# A minibinder against TerB

The target was tellurite resistance protein TerB from Aquisphaera.

Target sequence: MGFFNALKRVLTHEGRKEADDDATRRIRDLWGLDEEEPGASPSATVGADASAYDRSQWQKRLQRIVDELPESRPRWADLMQDAHALHLEPAWLHERHLEALALLVRRAVADRVFSEQEHRRIDLARDLMNIPEEEAVKVLHDIVAEAEAVFGAPIKDEG

Starting binder: NRRRFRRFRFNGSGDALQDLLAAMWEAAIIARHPPLYLDSEEEAREFAEYMEELRRAYRRLRQ

Computed backbone of the complex, before any changes:
């Protein structure tokens, strides 16, 4: 229960920022939205060698499974069996797991509400990926703070 | 065929700026990691058009 309580503490203490102009500026910075013509469009991924392709496809499966927890849990074993078959290194896997957790948290706060369902999904994802509580709390804290600054409003914790 | 992102739509009620900011937040997730969320070049083109729609909507709200 320590991680769940740490999550609740983070969510209850983040939301004190005066953020109306700051939130607007942060979105403009992320998107390059100013009064001048926008210059960049997103790039498609350029093809890579076979090993980079296999890692990219595995990472896509990882994110899909994580986003669909808890229903996707039965697919976890096959995902990790494939990681072994591809000889994915533990340090690489850990970084991909942290990225997947971060993306899950970002999607969870997109509607400014952190539901009980999202609490359970994130907790299950952390457990499956073996992410230490301290690292997961930092990921959550940083993303919630960013989101509250962007939206100019607190994330409501309904968990 | 599963969609990896939901298109933002104004429903004519609520806080339009807040709804747009939420859509832009979610779109930014996809834009940073297109291979994780987009399955084809056609989806990438559709997403680029969607991003332009959001940019235009943002500029209109900020007039």
């Amino acid at each position: 229960m320590g991680f769940f309580n740490a999550l609740k503490r983070v969510l209850t203490h983040e939301g004190r920022k005066e953020a109306d102009d700051d939130a607007t500026r942060r979105i403009r910075d992320l998107w390059g939205l100013d009064e001048e013509e926008p210059g960049a469009s997103p790039s498609a991924t350029v093809g890579a060698d076979a090993s980079a392709y296999d890692r990219s496809q595995w990472q896509k499966r990882l994110q899909r499974i994580v986003d669909e927890l808890p229903e996707s849990r039965p697919r976890w074993a096959d995902l990790m069996q494939d990681a072994h078959a591809l000889h994915l290194e533990p340090a690489w896997l850990h970084e991909r797991h942290l990225e997947a957790l971060a993306l899950l948290v970002r999607r969870a706060v997109a509607d400014r509400v952190f539901s009980e369902q999202e609490h359970r999904r994130i907790d299950l994802a952390r457990d499956l990926m073996n992410i230490p509580e301290e690292e997961a709390v930092k990921v959550l804290h940083d993303i919630v703070a960013e989101a509250e600054a962007v939206f100019g409003a607190p994330i409501k914790d309904e968990g | 065929n599963r969609r990896r992102f939901r298109r933002f739509r104004f429903n004519g009620s609520g806080d339009a700026l807040q709804d747009l900011l939420a859509a832009m937040w979610e779109a930014a997730i996809i834009a940073r990691h297109p291979p994780l969320y987009l399955d084809s070049e056609e989806e990438a083109r559709e997403f680029a058009e969607y991003m332009e729609e959001l940019r235009r909507a943002y500029r209109r709200l900020r007039q």

All structures here were computed, and every rise, fall or lack of change in affinity is an estimate rather than a measurement.

## The first helix and the following loop

The first candidate carried Arg32Lys + Tyr37Asn. Binder Arg32 sat near the like charge of target Arg106, and Tyr37, in the loop, lay against target Gln63 and Arg107. Predicted affinity fell sharply. No reliable pose emerged, so neither substitution could be singled out.

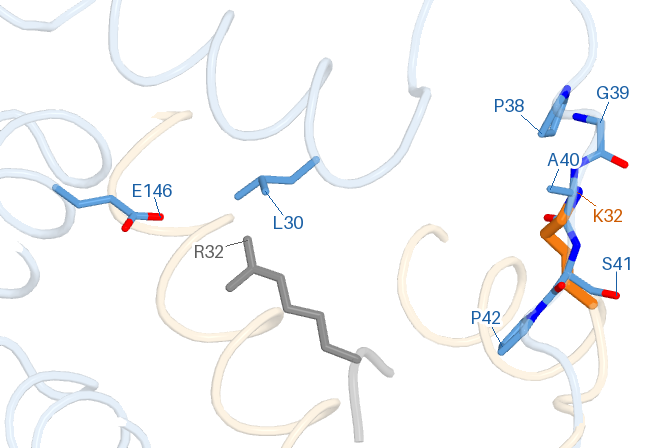
Arg32Lys, overlaid on the earlier pose near target Leu30 and Glu146, with the old side chain gray, the new one orange and target residues blue. Throughout, dashed lines are the polar contacts of just the one model drawn; some don't hold up in repeat predictions, and the text doesn't count them.

Ile29Val + Leu38Tyr changed a helix residue resting on target Arg106 and Arg107 and a loop residue with a backbone hydrogen bond to target Lys60. This was a much poorer predicted binder. Val29 kept both neighbors, while Tyr38 only grazed Lys60. The lost bond or valine's smaller surface may have contributed.

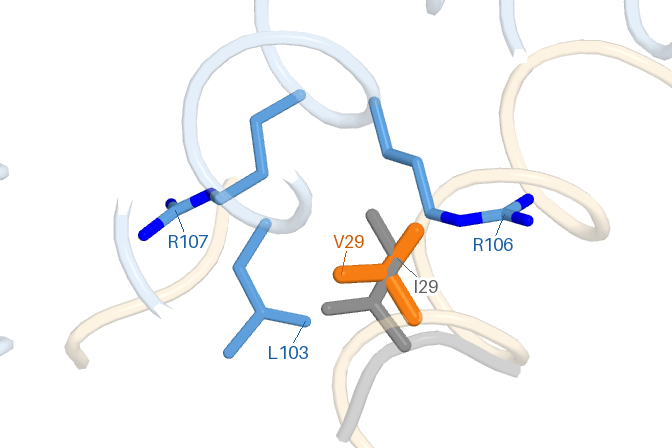
Ile29Val beside target Leu103, Arg106 and Arg107.

Trp25Phe replaced an indole that sat among target Arg106, Val109, Ala110, Glu146, Ala147, Val150 and Phe151 and hydrogen-bonded to the Arg106 backbone. Predicted affinity dropped steeply, and the binder could not be placed with confidence. Phenylalanine is smaller and lacks the ring NH, so it probably supplied neither the fit nor the bond.

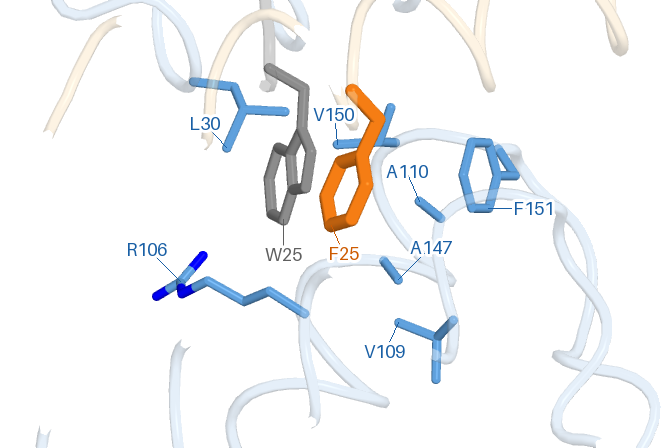
Trp25Phe among target Arg106, Val109, Ala110 and Phe151.

Trp25Tyr put a different aromatic in place of the same pocket-filling indole. It too was a far poorer predicted binder, with no dependable pose. Tyrosine can donate a hydrogen bond, but from a different position, which suggested that the pocket required tryptophan's particular geometry.

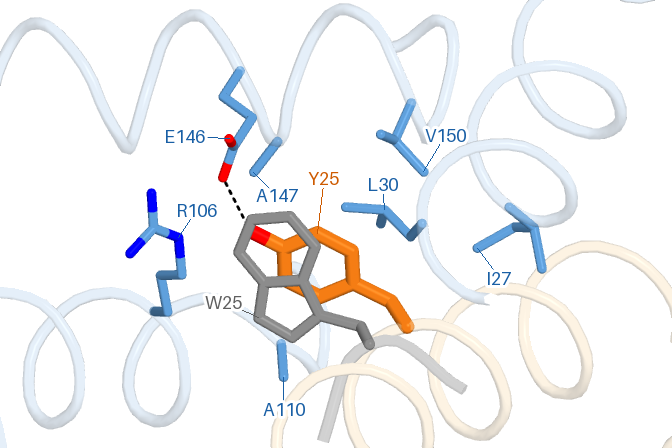
Trp25Tyr among target Arg106, Ala110, Ala147 and Val150.

## Near target Trp31 and Arg112

Met24Ala trimmed a binder side chain lying on target Ile27 and Trp31, at a position with a backbone hydrogen bond to Trp31. Predicted affinity was essentially unchanged. In a shifted pose, Ala24 kept both interactions with Trp31, and binder Tyr58 gained a hydrogen bond to the target Thr24 backbone. The long side chain seemed dispensable.

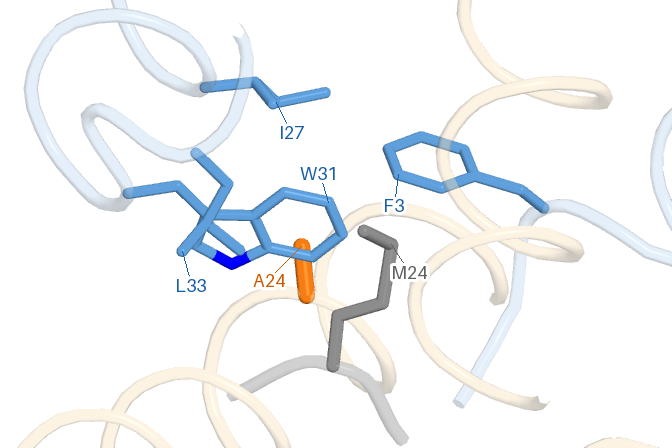
Met24Ala beside target Ile27 and Trp31.

In Ala28Lys + Tyr58Leu, both original residues made only glancing contact, Ala28 with target Trp31 and Tyr58, on the second helix, with target Thr24 and Arg28. Predicted affinity held level. Lys28 lay along Trp31 and hydrogen-bonded to the target Leu30 backbone, and Leu58 met target Ile27. The pose moved and binder Ala27 left Trp31, perhaps offsetting those gains.

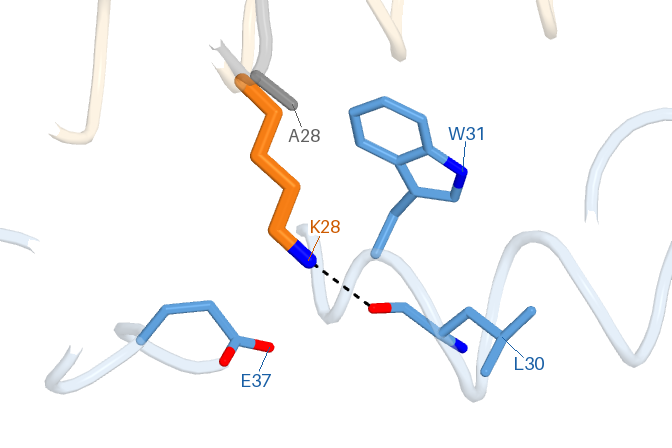
Ala28Lys near target Leu30, Trp31 and Glu37.

Ala22Ser added a hydroxyl where the first helix brushed target Ala110, Arg112 and Phe151. Predicted affinity rose, and this candidate became the running best. Ser22 hydrogen-bonded to Arg112 and the Ala110 backbone. Serine was apparently small enough to fit while reaching polar partners that a methyl group could not use.

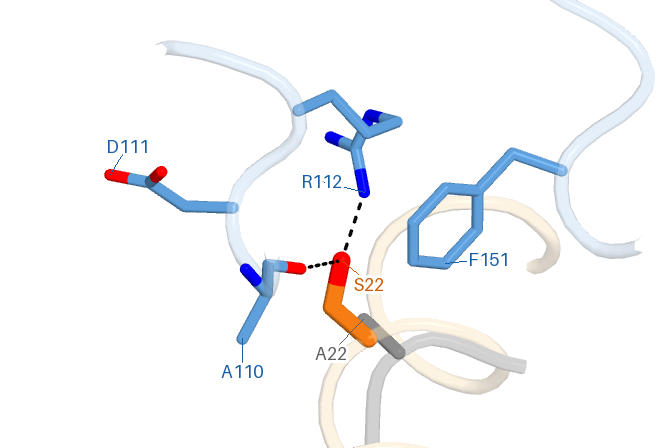
Ala22Ser beside target Ala110, Asp111, Arg112 and Phe151.

## Around target Leu103, Arg106 and Arg107

With Ser22 carried forward, Glu26Tyr replaced a binder acid that now rested on target Ala110. The candidate was neither a better nor a poorer predicted binder. Tyr26 lay against target Arg107, and binder Arg7 came near that same positive charge. One surface contact seemed to have been traded for another.

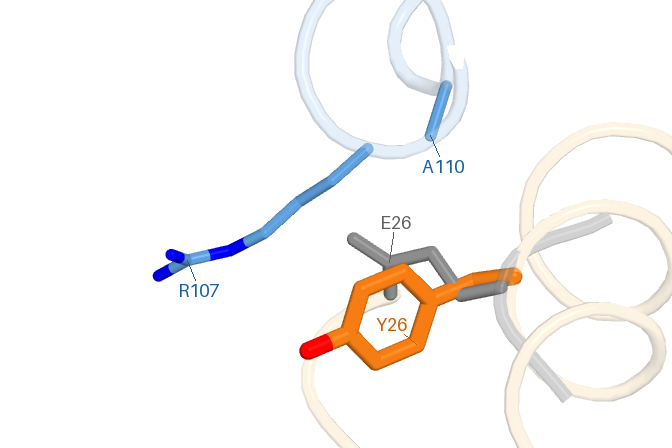
Glu26Tyr near target Arg107 and Ala110.

His33Asn altered a loop residue touching target Leu103. Predicted affinity stayed about the same. Asn33 merely skimmed target Gln59, so the histidine's contact had probably contributed little.

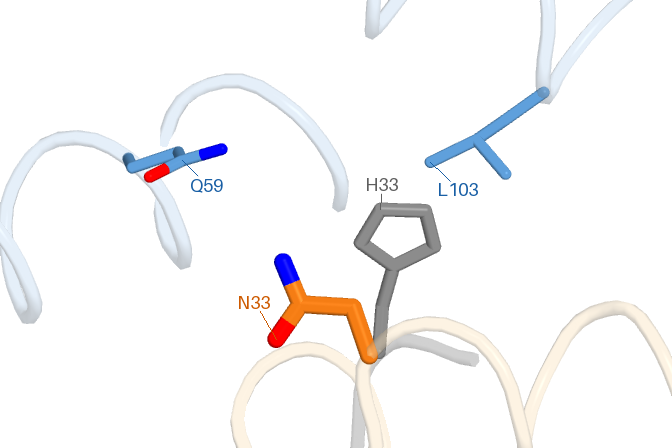
His33Asn near target Gln59 and Leu103.

Trp25Phe + Ile29Thr changed both the indole in the pocket, which here also touched target Leu30, and the isoleucine on target Arg106 and Arg107. Predicted affinity fell a long way. Phe25 stayed in the pocket but lost Leu30, Val150 and the hydrogen bond, while Thr29 kept only Arg106. The pose shifted, breaking the bond from binder Leu38 to target Lys60. Given its earlier effect alone, Trp25Phe may have been sufficient to explain the fall.

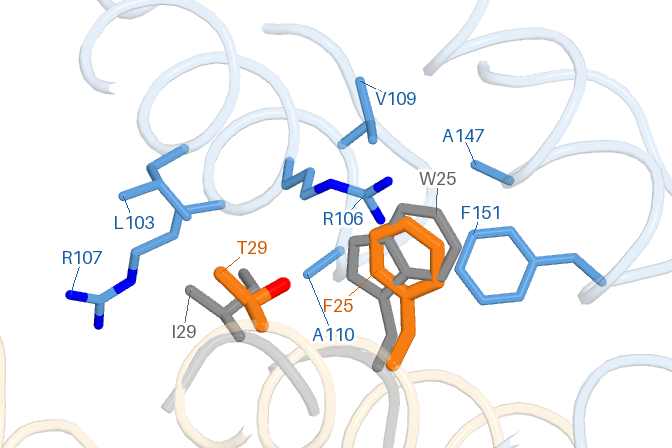
Trp25Phe + Ile29Thr beside target Arg106, Arg107, Ala110 and Phe151.

Ile29Phe + Pro35Arg enlarged the residue on target Arg106 and Arg107 and replaced a loop proline with faint contacts to target Ser56 and Lys60. The result was a poorer predicted binder. Phe29 additionally reached target Leu103 and Arg35 hydrogen-bonded to Ser56, but the pose moved and binder Glu26 left target Ala110. The ring may have been too bulky, though the substitutions were not separated.

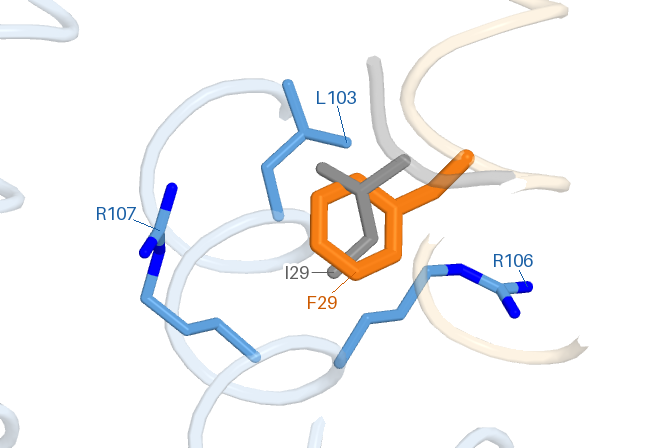
Ile29Phe against target Leu103, Arg106 and Arg107.

Arg32Ile removed a binder charge that sat near target Arg106 and, in the running best, formed a salt bridge with target Glu146. Predicted affinity hardly moved. Ile32 settled on target Leu103 and Arg106 in a shifted pose. New packing and relief from repulsion plausibly balanced the lost bridge.

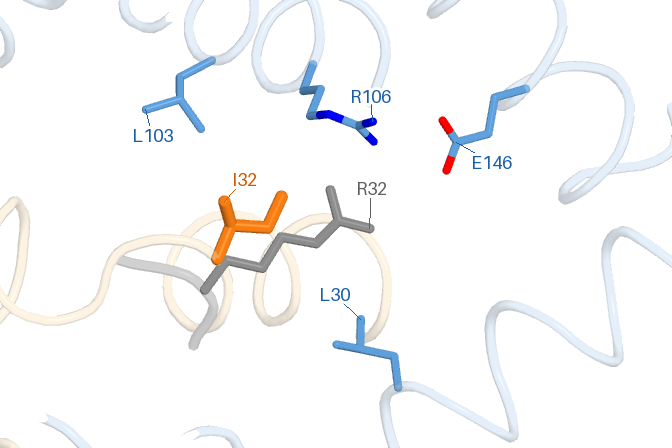
Arg32Ile near target Leu103, Arg106 and Glu146.

## The Trp31 face and the loop

Ala27Asp + Leu36Asn made two nonpolar binder residues polar, the first lying on target Trp31 and the second on target Gln59. A large fall in predicted affinity followed. Asp27 had no stable partner, and Asn36 scarcely reached target Arg64. As the pose shifted, the loop lost contacts with target Gln63, Lys60 and Arg64. A carboxylate probably suited the indole face badly, but the loop substitution could also have been responsible.

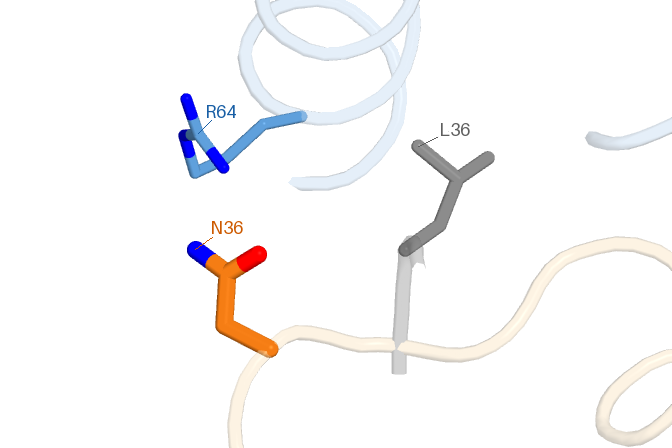
Leu36Asn near target Arg64, with the old binder overlaid on the new pose.

Arg55Met + Tyr58Phe changed the second helix, where Arg55 now only grazed target Trp31 and Tyr58 rested on target Ile27. This was a better predicted binder and became the running best. Met55 spread across target Thr24, Ile27 and Trp31, and Phe58 covered target Ala23 and Ile27. In the adjusted pose, binder Trp25 also reached target Ile143, although binder Leu21 left Ile27. Together the less polar side chains likely matched this hydrophobic face better.

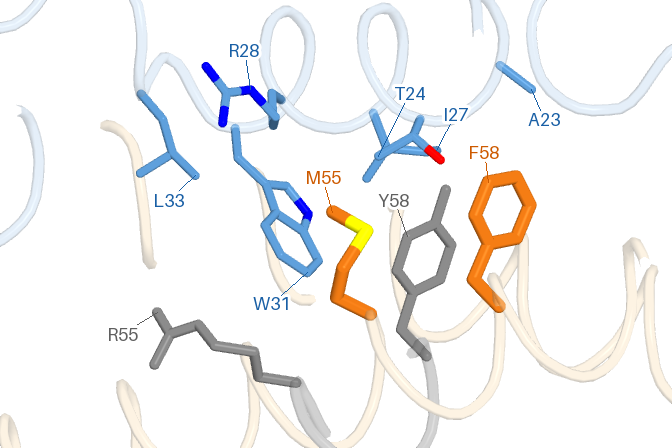
Arg55Met + Tyr58Phe against target Ala23, Thr24, Ile27 and Trp31.

Built on that design, Met51Phe stiffened a neighboring binder side chain that lay on target Trp31. Predicted affinity fell. Phe51 added target Ile27, but the pose shifted, and packing of binder Met24 on Trp31 and binder Trp25 on Ile143 was lost, as was the salt bridge from binder Arg32 to target Glu35. The rigid ring may have displaced contacts that flexible methionine allowed.

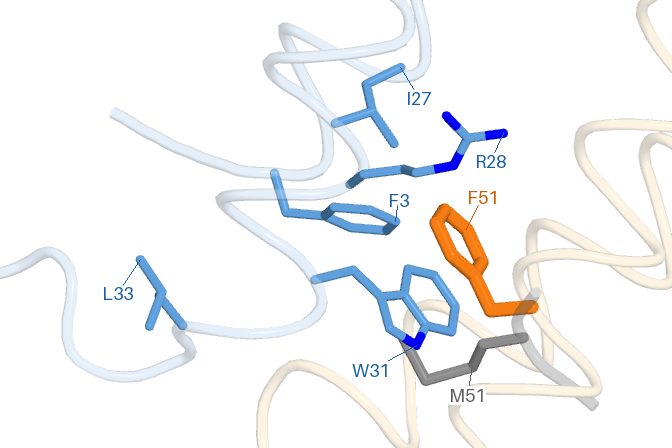
Met51Phe beside target Ile27 and Trp31.

## The edges of the interface

Gln18Leu + Phe58Tyr replaced a glutamine hydrogen-bonded to target Arg112 and the Phe151 backbone, and restored the hydroxyl on the ring covering target Ala23 and Ile27. Predicted affinity showed no real change. Leu18 kept the backbone bond to Arg112 and lay against both Arg112 and Phe151, while Tyr58 retained its neighbors. Packing may have replaced the side-chain bonds, and the hydroxyl appeared tolerable alongside binder Met55.

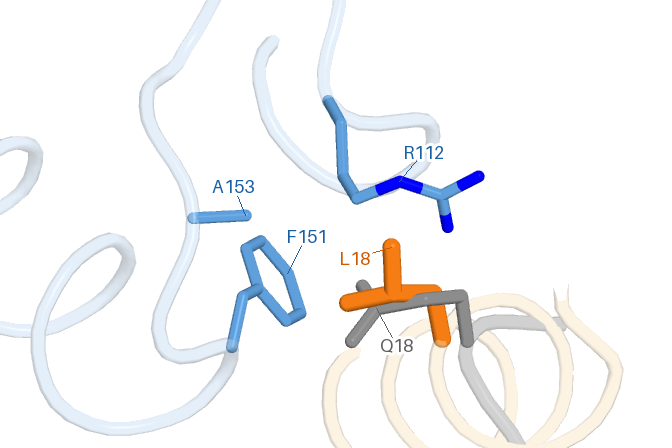
Gln18Leu beside target Arg112 and Phe151.

Ser22Asp + Leu54Ala changed the serine bonded to target Ala110 and Arg112 and shortened a leucine on target Trp31. Predicted affinity fell heavily. Asp22 formed a salt bridge with Arg112 but lost the Ala110 backbone bond, and Ala54 still touched Trp31. Binder Arg32 also swung from target Asp29, Leu30 and Glu35 toward Arg106 and Glu146. Aspartate's inability to donate a hydrogen bond or thinner cover on Trp31 could have been the cause.

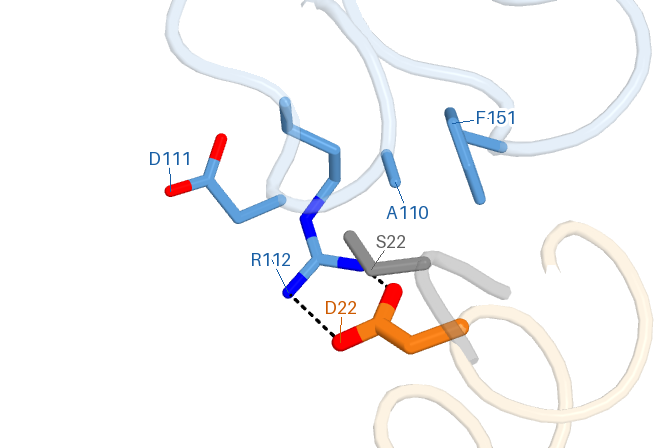
Ser22Asp beside target Ala110, Asp111 and Arg112.

Pro35Leu replaced the loop proline, whose backbone now hydrogen-bonded to target Lys60. The candidate was a comparable predicted binder. Leu35 met target Phe3 and binder Phe47 met target Leu7, while binder Asp39 lost its salt bridge to target Arg64. These peripheral contacts seemed interchangeable.

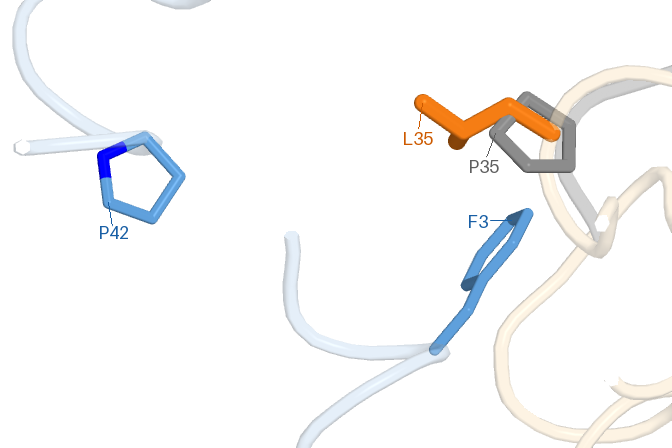
Pro35Leu near target Phe3 and Pro42.

Ala44Pro changed a second-helix residue with no lasting target contact. Predicted affinity declined. Pro44 only brushed target Phe3, yet binder Asp39, Met55 and Arg62 lost contacts with target Arg64, Thr24 and Ala23, respectively. Proline may have disturbed the helix and so acted at a distance.

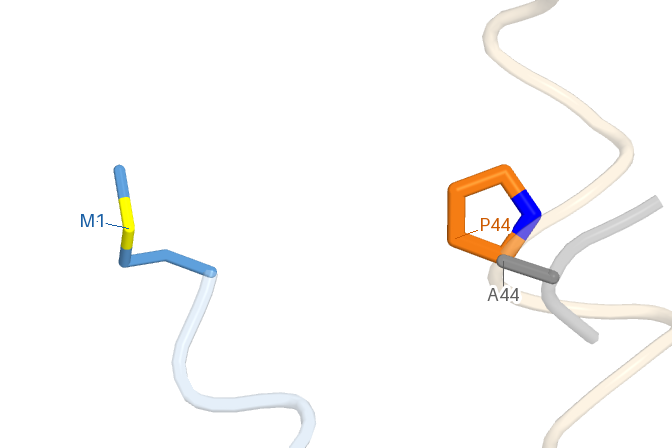
Ala44Pro near target Met1.

## What TerB wants from a binder

The best design overall carried Ala22Ser + Arg55Met + Tyr58Phe. It was a far better predicted binder than the start, with a confidently modelled interface.

Final binder: NRRRFRRFRFNGSGDALQDLLSAMWEAAIIARHPPLYLDSEEEAREFAEYMEELMRAFRRLRQ

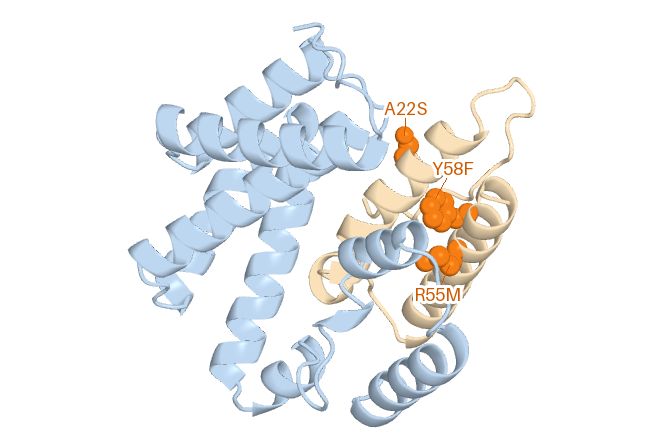
The final complex, with the target pale blue, the binder pale orange and side chains that differ from the start as orange spheres.

Above all, the predictions favored tryptophan at binder position 25, filling the pocket between target Arg106 and Phe151 and bonding to the Arg106 backbone. Nearby they favored a small hydroxyl at 22, facing target Ala110 and Arg112. Against target Ala23, Thr24, Ile27 and Trp31 they favored nonpolar cover, with flexible methionine at binder 51 and methionine at 55 paired with an aromatic at 58.

Binder Ala27, Ile29, Leu54 and loop residues Leu36, Tyr37 and Leu38 looked worth keeping, although each was changed only alongside another substitution. Binder positions 18, 24, 26, 28, 32, 33 and 35 each accepted an alternative. The predictions argued against smaller aromatics at 25, phenylalanine at 51, proline at 44 and, less certainly, aspartate at 22 or 27.